Side-chain changes in a nanobody against a Bacteroides STAS-like protein

The target is a STAS-like domain-containing protein from Bacteroides, and the sequence used may represent a single domain of it. The site is a strand flanked by helices and loops, which the nanobody (VHH) approaches mainly through CDR3.

Target sequence: MYMIKLYDVMSGRDFPDAGRHLHDLMVDNANSDKIIINLDGVSLLPSMFLNVSIGRFIDRYGVEYLKRKISFINITKSQAERMKEYIDRYSN

Starting nanobody: EVQLVESGGGLVQTGDSLRLSCAASGSLVGLDFMAWFRQAPGKQRELVARVNGDGSTEYADFAKVRFTISRDTAKQTVYLQMSSLRPEDTAVYYCAVEIWQVLYWGQGTQVTVSS

Residues are numbered sequentially along each chain, not by an antibody scheme. All structures and outcomes described here are computed, with the interface evaluated in predicted models, and none is measured.

In the starting model, nanobody Q101 and L103 form backbone hydrogen bonds with target F72, in the manner of paired strands. Nearby, nanobody E98 and F33 meet target K34, and nanobody W100 rests on target K84. Each variant is compared with the reference, the best design so far, which is initially the starting nanobody.

Q101D, in CDR3, is predicted to destabilize the complex. The glutamine lies against target K67 and F72 and hydrogen-bonds to the backbone of I70. The aspartate variant cannot be placed reliably, so its contacts are unknown. A shorter, charged side chain may be costly to bury beside an aromatic ring, even with a lysine nearby.

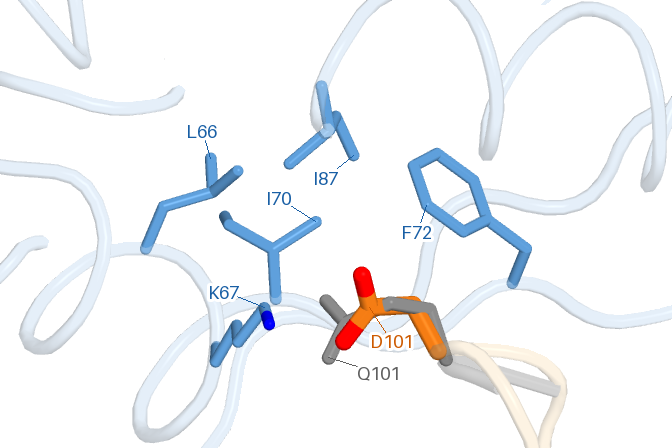
Q101D beside target K67, I70 and F72, with the old side chain in gray, the new one in orange and target residues in blue. The close-ups each come from a single predicted structure, whose polar contacts are dashed; a bond that most other predictions lack is treated as absent in the text.

E58Q, in CDR2, scores about level with the reference and is not kept. The glutamate makes no persistent contact with the target, which may be why removing its charge matters little. The variant's modelled pose is uncertain, so this reading is tentative.

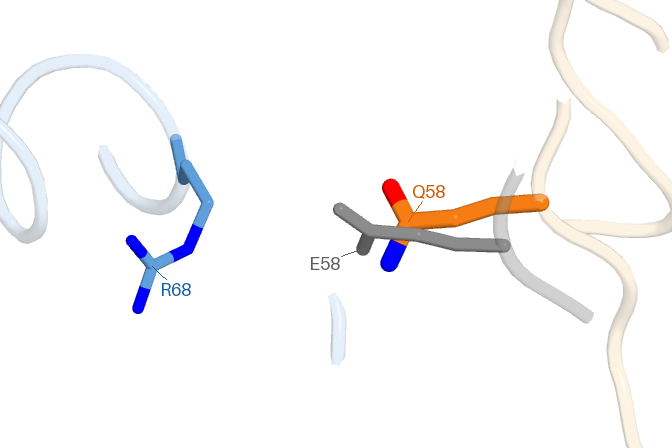
E58Q, shown with target R68.

The CDR3 variant E98S is predicted to bind worse. The glutamate forms a salt bridge with target K34 and a hydrogen bond with S71. Serine is uncharged and probably too short to span these partners, although the prediction offers no dependable pose in which to check this.

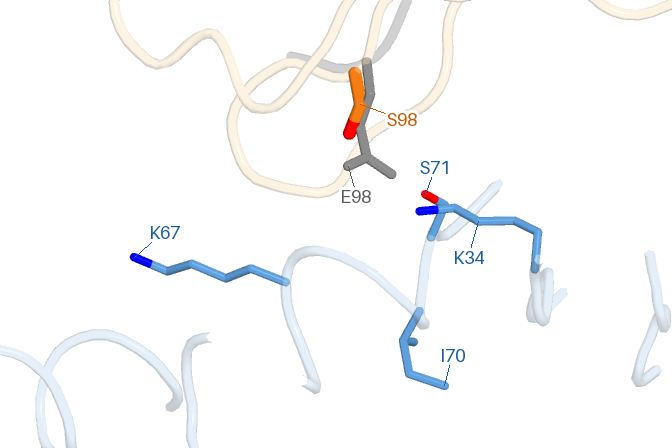
E98S with target K34, K67, I70 and S71.

Q101L is predicted to stabilize the complex and becomes the reference. Leucine retains the packing against target K67 and F72 and the backbone pairing with F72, while giving up the hydrogen bond to the I70 backbone. A nonpolar side chain apparently suits the aromatic ring and the hydrocarbon stem of the lysine well enough to outweigh that loss.

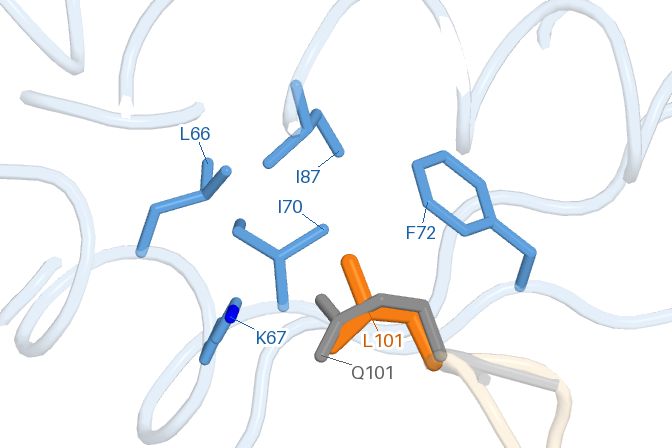
Q101L among target L66, K67, I70, F72 and I87.

On the Q101L background, the CDR3 change L103E scores far below the reference. The leucine covers target I36 and S71 while its backbone pairs with F72. No reliable binding pose emerges for the glutamate. A likely explanation is that a carboxylate would have to shed water against a largely nonpolar strand surface.

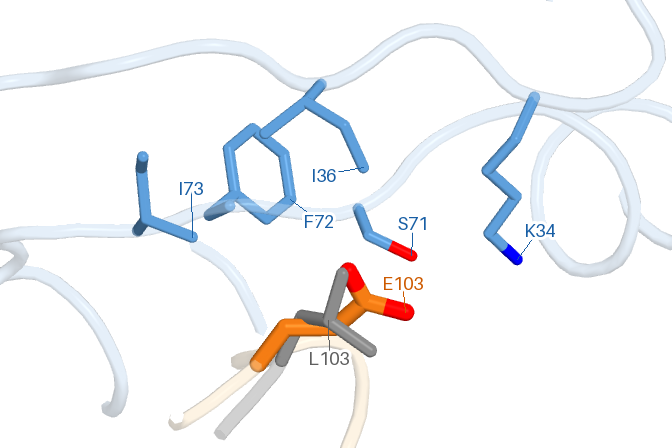
L103E near target I36, S71, F72 and I73.

With E98L, the nanobody is predicted to bind much worse. Leucine can reproduce neither the salt bridge to target K34 nor the hydrogen bond to S71, and the model does not settle on a clear arrangement. The result suggests that hydrophobic bulk cannot replace polar bonding in this part of the site.

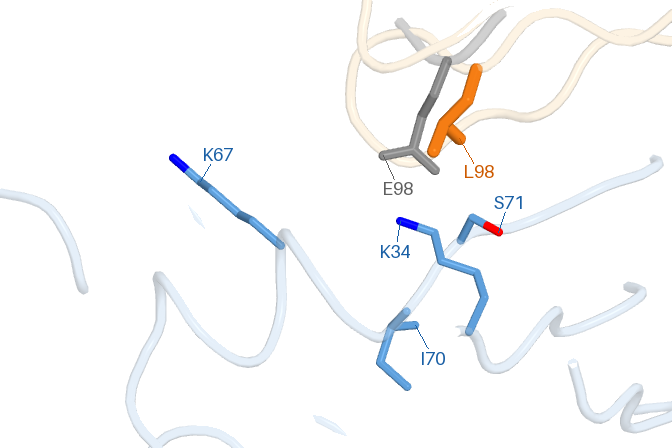
E98L with target K34, K67, I70 and S71.

E98Q scores above the reference and is carried forward, giving E98Q/Q101L. The salt bridge with target K34 becomes a hydrogen bond, and the glutamine still bonds to S71, now also lying against it. It adds hydrogen bonds to the backbone of target K67 and I70. An amide has the reach of glutamate but can donate as well as accept hydrogen bonds, which plausibly lets it satisfy backbone carbonyls. Elsewhere, nanobody D32 comes to rest on target K67, and nanobody L101 reaches target L66 and I87, suggesting a closer overall fit.

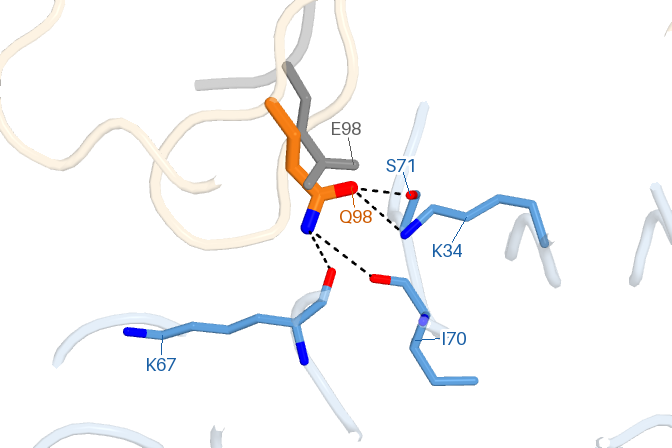
E98Q with target K34, K67, I70 and S71.

V102L, in CDR3, is predicted to destabilize the complex. The valine touches target I75, and leucine keeps that contact while extending to A80. However, nanobody L101 loses its contact with target I87. The larger side chain may shift the loop, gaining surface at the expense of its neighbor.

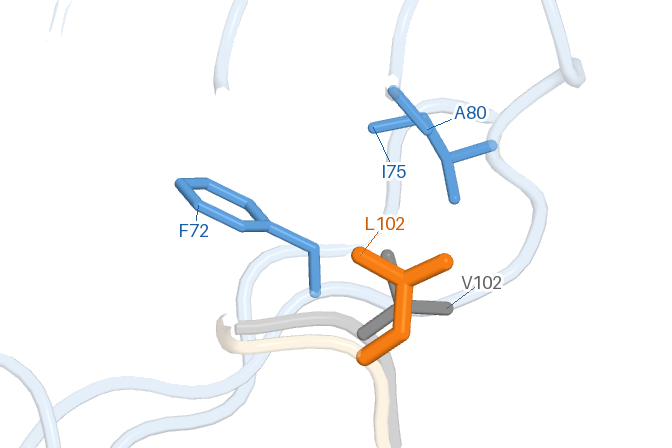
V102L facing target F72, I75 and A80.

V102M scores below the reference. Methionine also reaches beyond target I75 to A80, but here no contact is lost elsewhere, so the contacts alone do not explain the decline. Together with the leucine result, it suggests that extra length at this position is unhelpful.

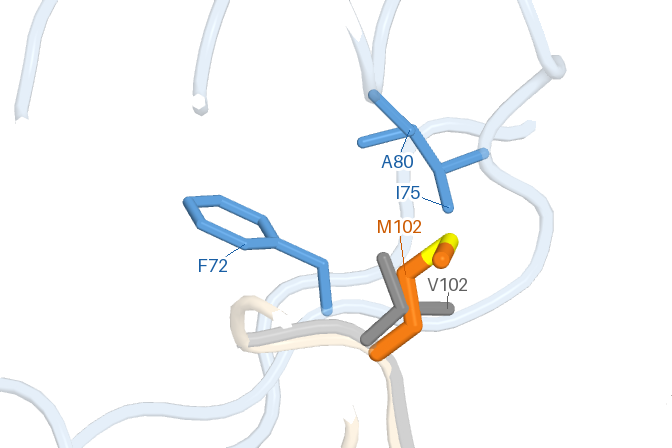
V102M facing target F72, I75 and A80.

For L101F, predicted binding is worse. Phenylalanine meets the same target residues as leucine, namely L66, K67, F72 and I87, and preserves the backbone pairing. The contacts reveal no cause, though a broad, rigid ring may fit this hydrophobic pocket less comfortably.

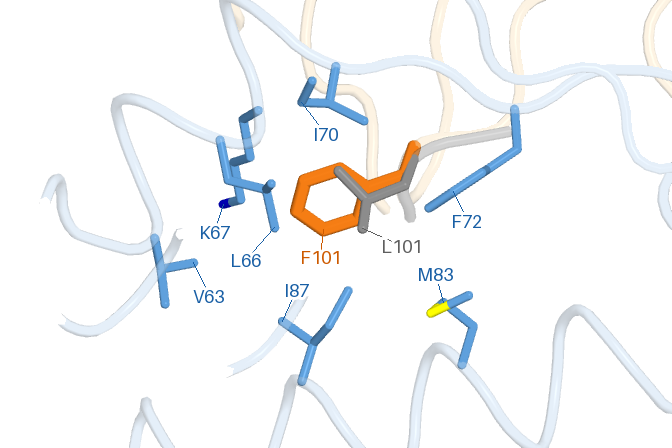
L101F among target L66, K67, F72, M83 and I87.

The CDR2 change R50K is predicted to bind worse. The arginine lies along target R68 and hydrogen-bonds to its backbone, despite sitting near the like charge of target K34. Lysine only grazes R68. Both side chains are positive, so the advantage of arginine probably comes from the reach and hydrogen-bonding geometry of its flat guanidinium group.

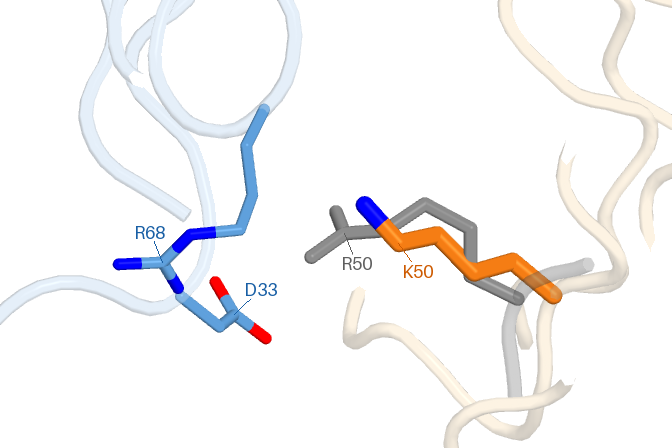
R50K with target D33 and R68.

D32G, in CDR1, is predicted to destabilize the complex substantially. The aspartate sits against target K67, whereas glycine has no lasting contact, and nanobody L101 also loses touch with target L66. Removing an acidic side chain beside a lysine may cost both packing and charge complementarity, and glycine could loosen the loop as well.

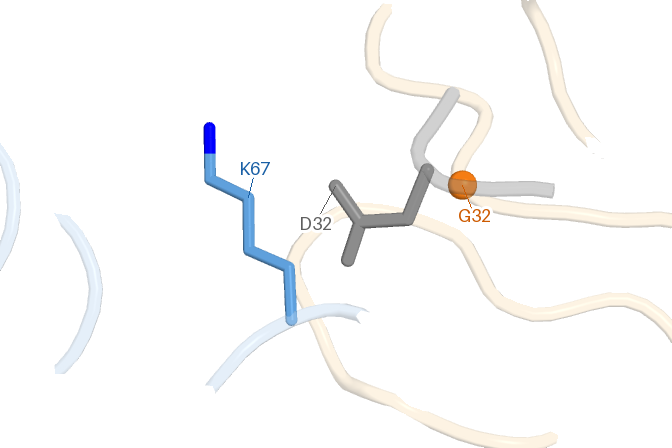
D32G beside target K67.

L101I scores below the reference. Isoleucine keeps target L66, F72 and I87 and the backbone pairing, but exchanges K67 for I70. Nanobody V102 also gains a contact with target A80, and nanobody L103 with target I73, without a net benefit. Because the isomers are similarly hydrophobic, the position of the branch is the likely difference.

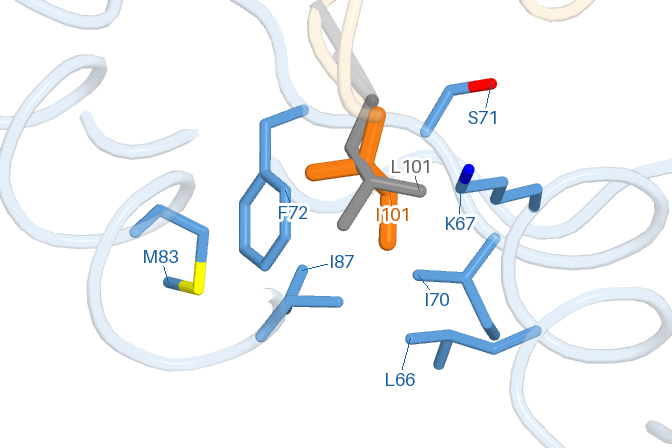
L101I among target L66, K67, I70, F72 and I87.

Q98Y is predicted to bind far worse. The glutamine links target K34, S71 and the backbone of K67 and I70, while the tyrosine variant has no trustworthy pose. A bulky ring with a distant hydroxyl is unlikely to rebuild that compact network.

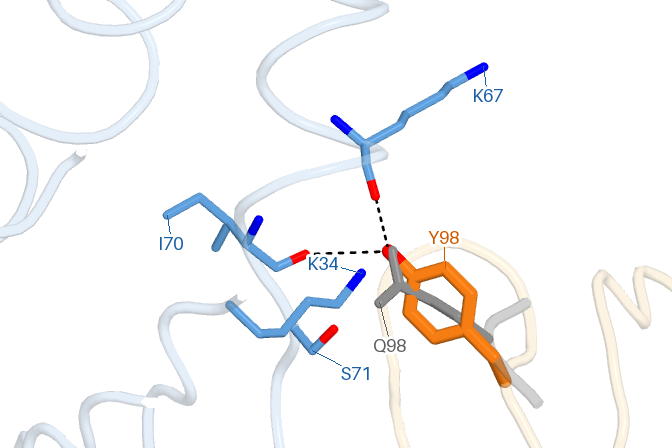
Q98Y with target K34, K67, I70 and S71.

L103F falls far below the reference in score. Phenylalanine retains the contacts with target I36 and S71 and the backbone pairing with F72, and it additionally touches K34. The contacts do not account for so large a drop. The ring might crowd K34, which is also a partner of nanobody Q98.

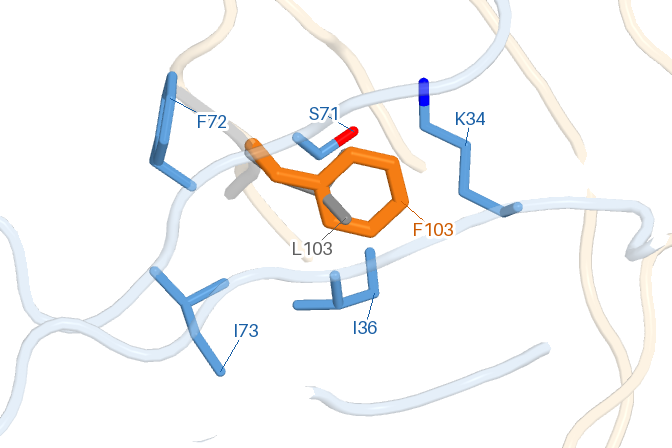
L103F near target K34, I36, S71 and F72.

V102A is predicted to stabilize the complex and becomes the reference. Alanine still touches target I75 despite its smaller size. Nanobody W100 gains a contact with target I87 and nanobody L103 with target I73, while nanobody W105 loses one with target M1. Since leucine and methionine both score below valine, a reasonable inference is that a small side chain lets the neighboring CDR3 residues settle onto the target.

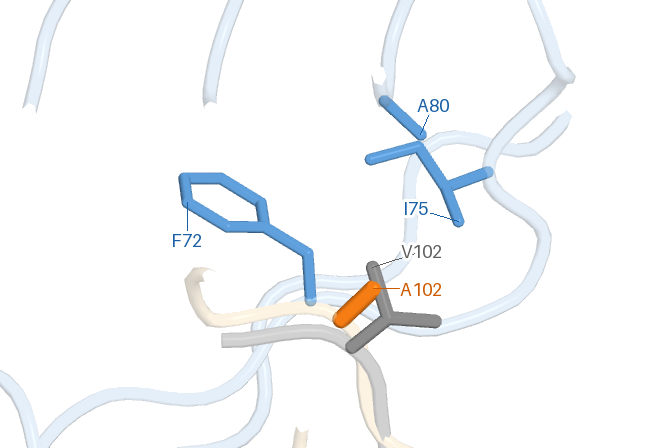
V102A facing target F72, I75 and A80.

The best design overall is E98Q/Q101L/V102A. It scores far above the starting nanobody, although confidence in its predicted interface is only moderate.

Final nanobody: EVQLVESGGGLVQTGDSLRLSCAASGSLVGLDFMAWFRQAPGKQRELVARVNGDGSTEYADFAKVRFTISRDTAKQTVYLQMSSLRPEDTAVYYCAVQIWLALYWGQGTQVTVSS

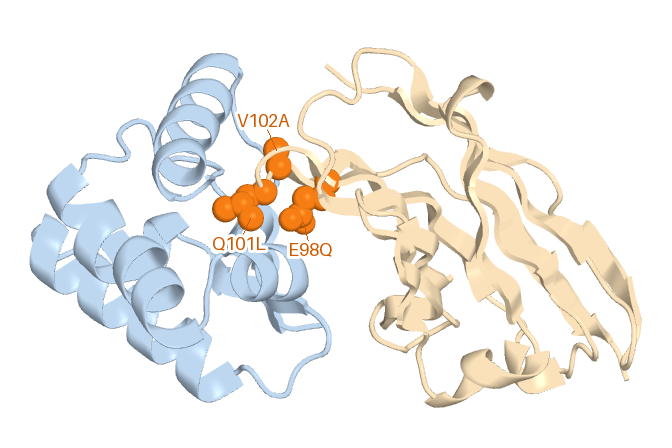
The final complex, with the target in pale blue, the nanobody in pale orange and side chains that differ from the start as orange spheres.

Against this target, the predictions favor a CDR3 that pairs with the backbone of target F72 through positions 101 and 103, with side chains closely matched in shape. Leucine is preferred at 101, where the final model surrounds it with target L66, K67, F72, M83 and I87. Leucine is also preferred at 103, which ends up over target S71 and I73. Between them, position 102 does best with a small alanine against target I75. Position 98 calls for a glutamine, whose amide can bond to target K34, S71 and the exposed backbone nearby.

Around this core, the models favor keeping nanobody D32, which forms a salt bridge with target K67 in the final design, and nanobody R50 against target R68. Nanobody W100 covers target K84, I87 and D88, and nanobody F33 meets target K34, but neither was varied. The predictions disfavor acidic or aromatic residues at 101 and 103, isoleucine at 101, longer side chains at 102, and serine, leucine or tyrosine at 98. They also disfavor glycine at 32 and lysine at 50. Touching more of the target does not by itself improve predicted binding, and shape and well-placed hydrogen bonds appear to matter more.